Minibinder design against an NYN domain-containing protein

The target is an NYN domain-containing protein from Corynebacterium.

Target sequence: MYTSRNQHFLDIENLCGTPDLYPEILTSTFHDYVHVTQAAPHDQFTVSTSHHNYTVAAFALRDIRSVHLLPPRSGPDGADMALIDGIAASRLNKNVDQICIGSGDHIFAFALTRLNNLGFHTTAVSRPEACSLHITRAASRVLYLPDRTTTHITYAQEIA

Starting binder sequence: MKVQLLKRIKPKKNLYIALFYDKKTNKYYLFKADVSGGYRKNKTDVFDTVEELEKYFKKYLKKNFSKELQEELSKELKEGIKKV

A model of the two together, with the target as the first chain:
Amino acid sequence: MYTSRNQHFLDIENLCGTPDLYPEILTSTFHDYVHVTQAAPHDQFTVSTSHHNYTVAAFALRDIRSVHLLPPRSGPDGADMALIDGIAASRLNKNVDQICIGSGDHIFAFALTRLNNLGFHTTAVSRPEACSLHITRAASRVLYLPDRTTTHITYAQEIA
Amino acid sequence: MKVQLLKRIKPKKNLYIALFYDKKTNKYYLFKADVSGGYRKNKTDVFDTVEELEKYFKKYLKKNFSKELQEELSKELKEGIKKV
Repeated sequence: MYTSRNQHFLDIENLCGTPDLYPEILTSTFHDYVHVTQAAPHDQFTVSTSHHNYTVAAFALRDIRSVHLLPPRSGPDGADMALIDGIAASRLNKNVDQICIGSGDHIFAFALTRLNNLGFHTTAVSRPEACSLHITRAASRVLYLPDRTTTHITYAQEIA
Repeated sequence: MKVQLLKRIKPKKNLYIALFYDKKTNKYYLFKADVSGGYRKNKTDVFDTVEELEKYFKKYLKKNFSKELQEELSKELKEGIKKV
């Protein structure tokens, strides 16, 4: 019986690939993230946004009980720093198998390295065009969201 | 669901309000988020008409804000509605 939960820390603005979120991009990105990571029903998600995007994110995620949307944080990279602090402050249970960070931004490479040194298996999830080398080197594995540019080509191949 | 953000209304430091509109259903979504309480203190109210939306918001403002702020915040909501 599987008794542990994976923990996910999502830089949702980075995953969506736009500075101005709207509900559809966020919900489709979250769905793609869950699919790519094969997230279980018991997995927990911590999500950060800027002040600018907070209300859109809170609205789009309002019905997902496993999502904890962090209070927005002011300043340059405020959303990223809130997520990093959330990772550092989290009490990770002894039953946690994996830690997943949803971002390609190099600012998270230190957090991934620290988690690896604590003995966790880490996964980074990124848009394929936006994954920094720092993330690729730091994470135990890297997964990619669907590439928007190749979506039509991939879809056509699957139909054929 | 594809909804358009019509207006962000920031009445005070820890309160975020947004007006969304769904063109397919012609419904207005008034969303309120209290950041001190996190995600669970969010509330969405849905309205079929501008009249119902404005009536609700006016009542909400009377309960929660000074007369000076009521007038300004009501103006912000109307600016959002005009984008439709």

Every structure and binding outcome here comes from a prediction, and none is measured.

1. The mutations are F31->R and G38->P. In the starting binder, which is the first baseline, F31 on strand 3 lies against the target's T55, A58 and F59, while G38 is in a loop with no lasting target contact. Against the target, the pair makes for a far worse predicted binder, and the baseline stays. The model cannot place the variant reliably. Arginine puts a charge on a largely nonpolar patch and proline restricts a flexible loop, so either could be responsible.

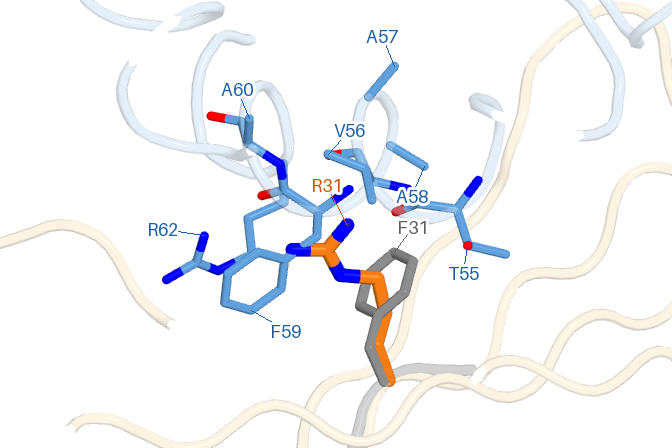
F31->R, with the variant laid onto the earlier pose, shows the old side chain in gray, the new one in orange and target residues, including T55, A58 and F59, in blue. The close-ups each come from a single predicted structure, whose polar contacts are dashed; the text follows the consensus of the predictions, so the two can differ.

2. The mutations are I17->Q and N42->G. I17 on binder strand 2 only grazes the target's T55, and N42, in a loop, grazes the target's A58. From what the model says, the pair likely has little effect on binding, and it is not carried forward. Q17 still brushes T55, G42 makes no lasting contact, and the binder shifts its position on the target. Both sites seem too peripheral to matter much.

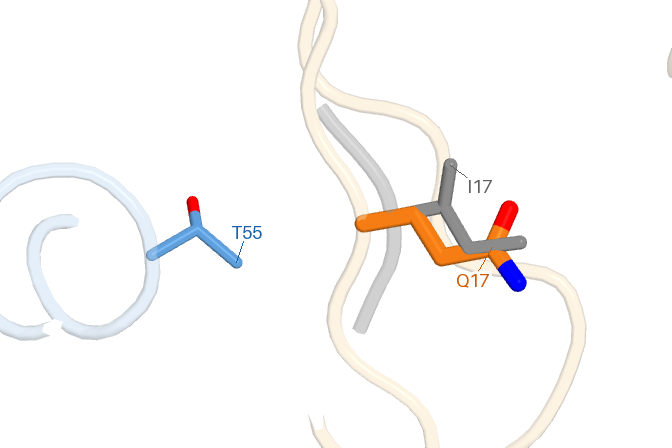
I17->Q is shown beside the target's T55.

3. The mutation is R8->Y. R8 on binder strand 1 rests against the target's H52 and hydrogen bonds to its backbone. The R8->Y variant shows reduced predicted binding and is dropped. No dependable bound arrangement emerges, so the new contacts are unknown. A stiff aromatic ring may be unable to reach the target backbone as a flexible polar side chain can.

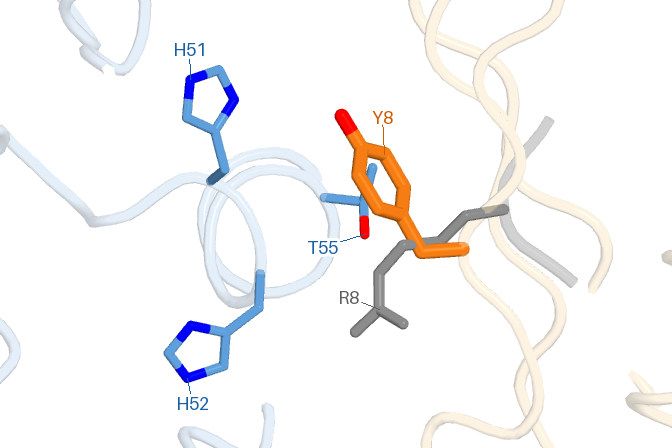
R8->Y is shown with the target's H51, H52 and T55.

4. The mutations are K2->Q and L5->I. K2, in the binder's N-terminal loop, lies against the target's E24, and L5 on strand 1 lightly touches the target's V56. Compared with the baseline, the variant is computed to bind worse and is not kept. Its placement on the target is uncertain. Glutamine removes a positive charge beside an acidic residue and isoleucine moves a branch next to the backbone, but the two effects cannot be separated here.

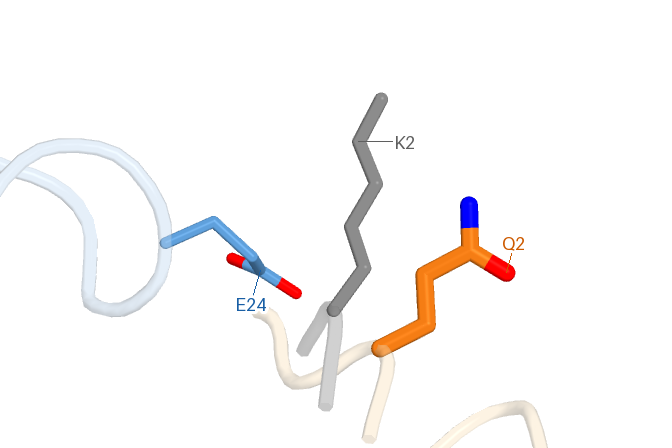
K2->Q is shown next to the target's E24.

5. The mutation is R8->Q, again replacing the strand 1 arginine that leans on the target's H52 and bonds to its backbone. Put simply, R8->Q is predicted to make this binder stick far more tightly, and the variant becomes the baseline. Q8 hydrogen bonds to the backbone of the target's H51 and T55, and it also bonds to and rests against the T55 side chain. Elsewhere, binder V3 gains contact with the target's F59, while binder F31 loses contact with T55. A glutamine amide can both donate and accept hydrogen bonds, and it probably fits this helical site better than the longer arginine or the bulkier tyrosine.

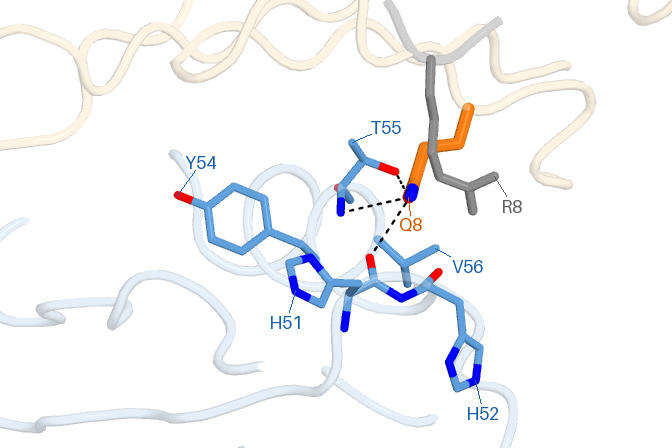
R8->Q is shown among the target's H51, H52, Y54, T55 and V56.

6. Two changes are made to the binder: Y16->F and R40->Y. Y16 on strand 2 sits against the target's Y54, T55 and P72, and R40, in a loop, lies along the target's L69. The predicted outcome is a large decline in binding, so the baseline stands. F16 keeps the same partners. Y40 instead meets the target's A58 and hydrogen bonds to its backbone, and binder V3 loses contact with the target's F59. The altered contacts make R40->Y the likelier cause, though this pair alone cannot establish that.

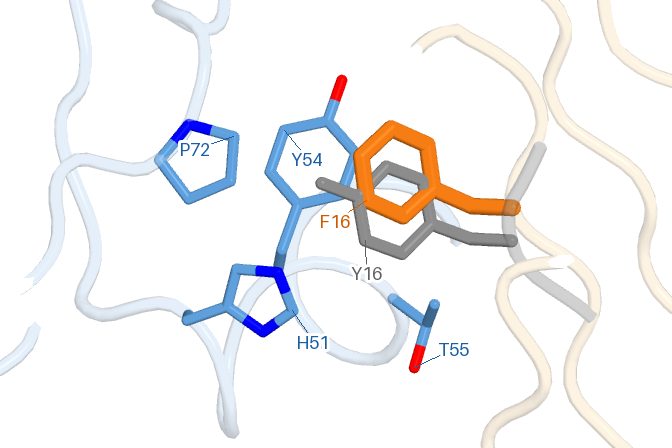
Y16->F is shown with the target's H51, Y54, T55 and P72.

7. The mutations are K2->N and V3->I. In the baseline, the binder's loop residue K2 forms salt bridges with the target's E24 and E158, and V3 on strand 1 touches the target's P23 and F59. Against the target, the pair makes for a better predicted binder, and it becomes the baseline. N2 and I3 both hydrogen bond to E24 through their backbones, and I3 fits against P23, E24 and F59. Binder M1 gains contact with the target's Y22, while binder K23 loses a hydrogen bond to the backbone of the target's A160. A closer fit of the N-terminal segment may outweigh the lost salt bridges, but neither mutation can be credited alone.

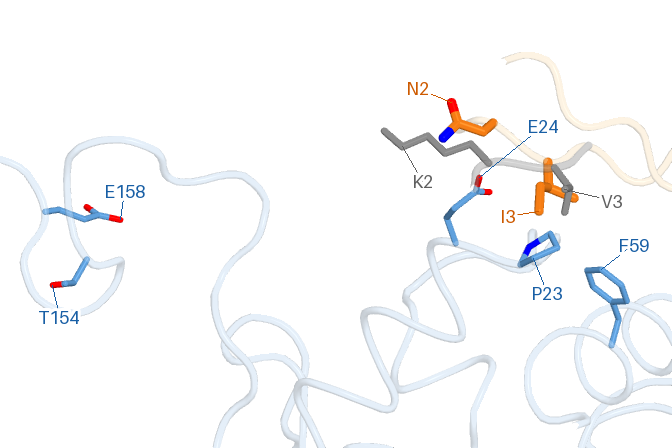
V3->I and K2->N are shown with the target's P23, E24, F59 and E158.

8. The mutations are I3->F and A33->F. I3 on binder strand 1 contacts the target's P23, E24 and F59, and A33 on strand 3 just reaches the target's Y54. From what the model says, the pair likely diminishes binding, and it is discarded. F3 keeps the contacts of isoleucine, including the backbone bond to E24, and F33 lies against the target's Y54 and A58. However, binder M1 leaves the target's Y22, and binder Q8 loses its bonds to the backbone of the target's H51 and T55. The added bulk at one or both sites may push strand 1 out of its best position.

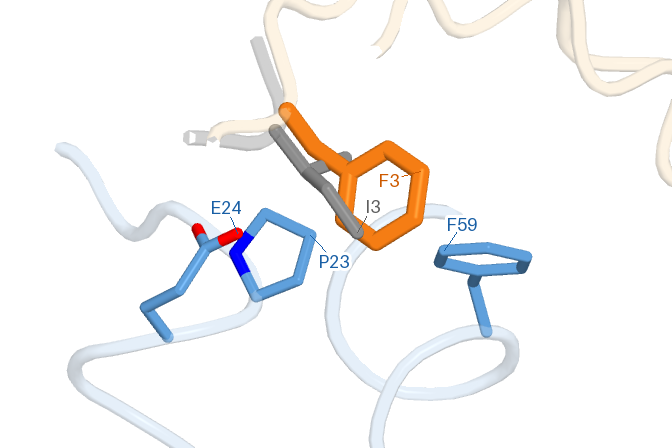
I3->F is shown against the target's P23, E24 and F59.

9. The mutations are F20->L and V35->A. F20 on binder strand 2 spans the target's P23, V56 and F59, while V35, in a loop, skims the target's Y54. This variant shows greatly reduced predicted binding, and the baseline is retained. L20 reaches only F59, whereas A35 settles against Y54. Leucine probably leaves part of the hydrophobic patch under the phenylalanine ring uncovered, although V35->A may contribute too.

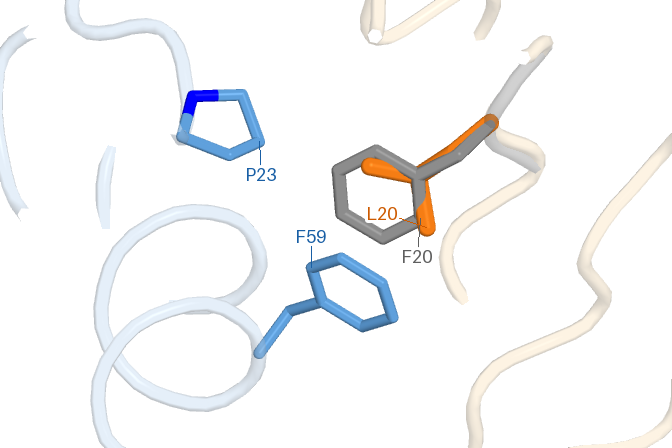
F20->L is shown with the target's P23 and F59, with the old binder laid onto the new pose.

10. The mutation is Y16->F, this time alone. Y16 on binder strand 2 contacts the target's Y54, T55 and P72. Relative to the baseline, computed binding is about equivalent, and tyrosine is kept. F16 touches the same residues, which suggests that the ring does the work and the hydroxyl adds little in this design. It also points to R40->Y as the main problem in variant 6, although that variant has an earlier baseline.

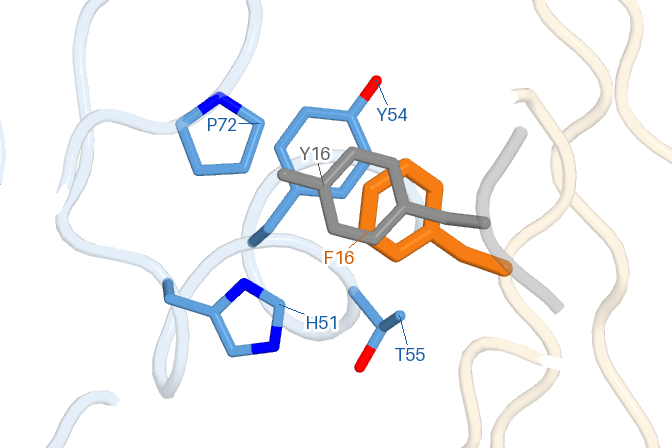
Y16->F is shown beside the target's H51, Y54, T55 and P72.

11. The mutations are M1->Y and I3->H. M1, at the binder's N-terminus, rests on the target's Y22, and I3 on strand 1 fits against the target's P23, E24 and F59. Put simply, the pair is expected to make this binder stick far less tightly, and it is dropped. Y1 touches both Y22 and E24. H3 keeps P23, F59 and the backbone bond to E24, and it trades a nonpolar contact with E24 for a side-chain hydrogen bond. The contacts do not explain so large a drop. One possibility is that a polar ring suits the site beside P23 and F59 poorly, but M1->Y could also be responsible.

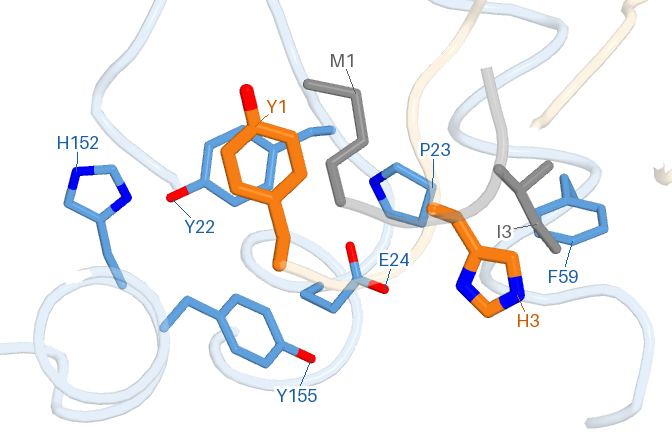
I3->H and M1->Y are shown with the target's Y22, P23, E24 and F59.

12. Two changes are made to the binder: L5->I and T44->D. L5 on strand 1 lies against the target's V56, and T44 on strand 4 has slight contact with the target's F59 and R62. The modelled outcome is a decline in binding, and the baseline stays. I5 still meets V56, but D44 makes no lasting target contact. Binder A33 and V35 move against the target's Y54, with V35 also reaching P72, while binder R40 leaves the target's L69. Variant 4 also contains L5->I and also declines, which hints that leucine is the better shape here, though neither variant isolates it.

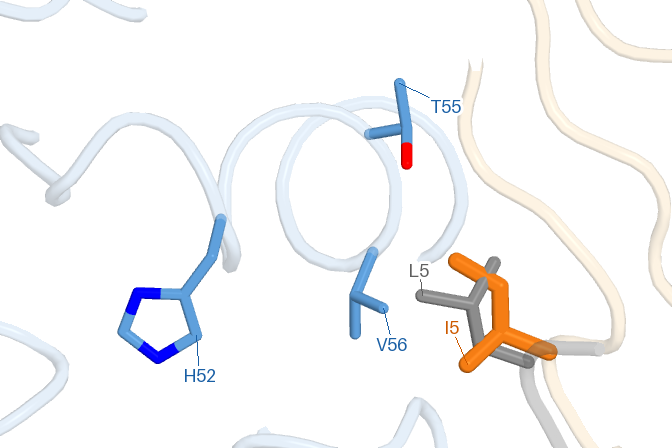
L5->I is shown near the target's H52, T55 and V56.

13. The mutation is R40->S. R40 extends from a binder loop to lie along the target's L69. Against the target, R40->S makes for a worse predicted binder, so arginine stays. S40 no longer reaches L69 and only brushes the target's Y54. With the tyrosine result in variant 6, this suggests that the loop benefits from a long, flexible side chain, whose aliphatic stem can cover nonpolar surface while its charge remains in water.

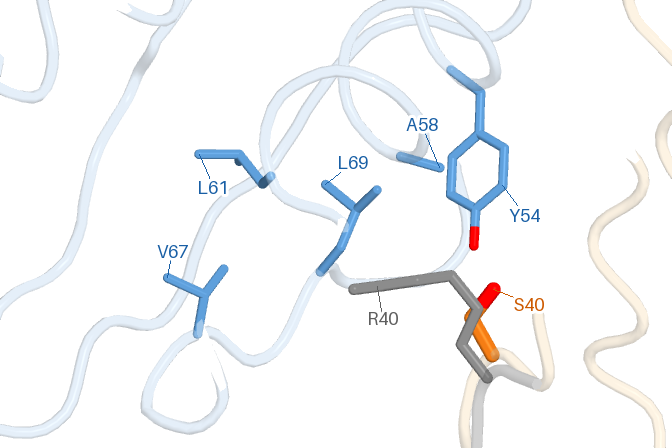
R40->S is shown with the target's Y54, A58 and L69.

14. The mutations are A18->V and Y29->E. A18 on binder strand 2 sits against the target's T55, and Y29 on strand 3 against the target's F59. From what the model says, the pair likely diminishes binding sharply, and it is not adopted. V18 and E29 keep those partners, and binder V35 gains contact with the target's Y54. Binder L5, however, loses the target's V56, and binder Q8 loses its bonds to the backbone of the target's H51 and T55. Valine may crowd T55 and lift strand 1 away, and glutamate replaces an aromatic neighbor of F59 with a charge. Either or both could account for the loss.

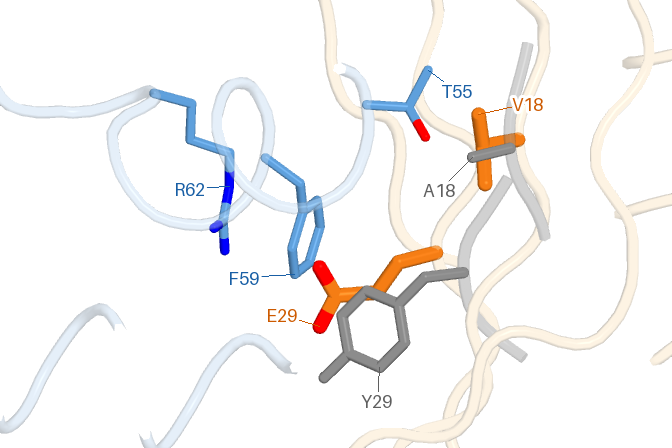
Y29->E and A18->V are shown with the target's T55, F59 and R62.

15. The mutations are F31->L and S36->I. In the baseline, F31 on binder strand 3 contacts the target's A58, F59 and R62, and S36 is in a loop with no lasting target contact. This variant shows improved predicted binding and becomes the baseline. L31 sits against the target's T55, A58 and F59, while I36 still has no regular partner on the target. Binder F20 gains the target's T55, and binder V35 gains the target's Y54 and P71. Binder R40 loses the target's L69, so that contact appears dispensable in this design. Leucine stays nonpolar, unlike the arginine in variant 1, and its smaller size may let the sheet settle closer to the target helix. An indirect effect of S36->I on the loop is also possible.

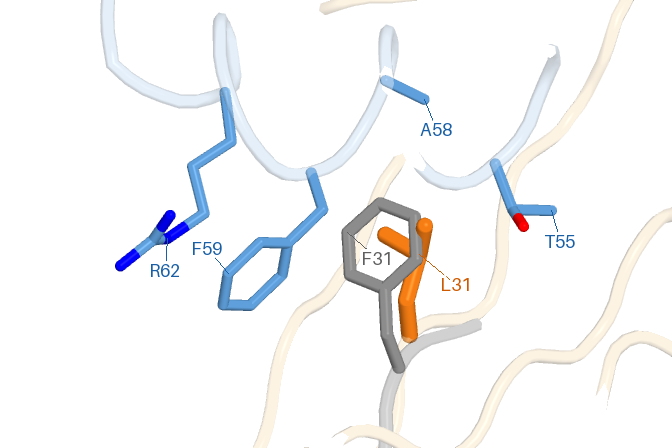
F31->L is shown against the target's T55, A58, F59 and R62.

The best design overall is variant 15, which carries K2->N, V3->I, R8->Q, F31->L and S36->I. It is predicted to bind far better than the starting binder, and its interface is modelled with confidence.

Final binder sequence: MNIQLLKQIKPKKNLYIALFYDKKTNKYYLLKADVIGGYRKNKTDVFDTVEELEKYFKKYLKKNFSKELQEELSKELKEGIKKV

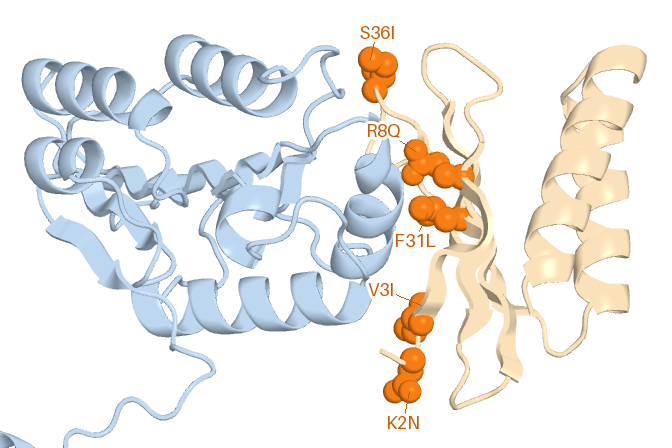
The final complex is shown with the target in pale blue, the binder in pale orange and the side chains that differ from the start as orange spheres.

The predictions favor a binder that lays a largely nonpolar sheet face over the target's Y54, T55, V56, A58 and F59 and the nearby P23. In this binder that means aromatic rings at positions 16, 20 and 29, medium aliphatic side chains at 3, 5 and 31, and a small alanine at 18, although most of these preferences come from paired mutations. The clearest single gain is glutamine at binder position 8, which hydrogen bonds to the target's H51 and T55.

At the edges, the favored design bonds the backbone of binder N2 and I3 to the target's E24 and rests M1 on the target's Y22. Binder V35 meets the target's Y54 and P71, binder Y16 adds a hydrogen bond to the target's H51, and binder Y39 and T44 cover the region around the target's R62. Arginine fares better at binder position 40 than either replacement tried.

The predictions disfavor tyrosine at binder position 8 and serine at 40. With less certainty, they also disfavor charged or polar residues facing the target's F59 from binder positions 3, 29 and 31, a smaller side chain at 20, and added bulk at 3, 18 or 33 that may pull Q8 away from the target backbone.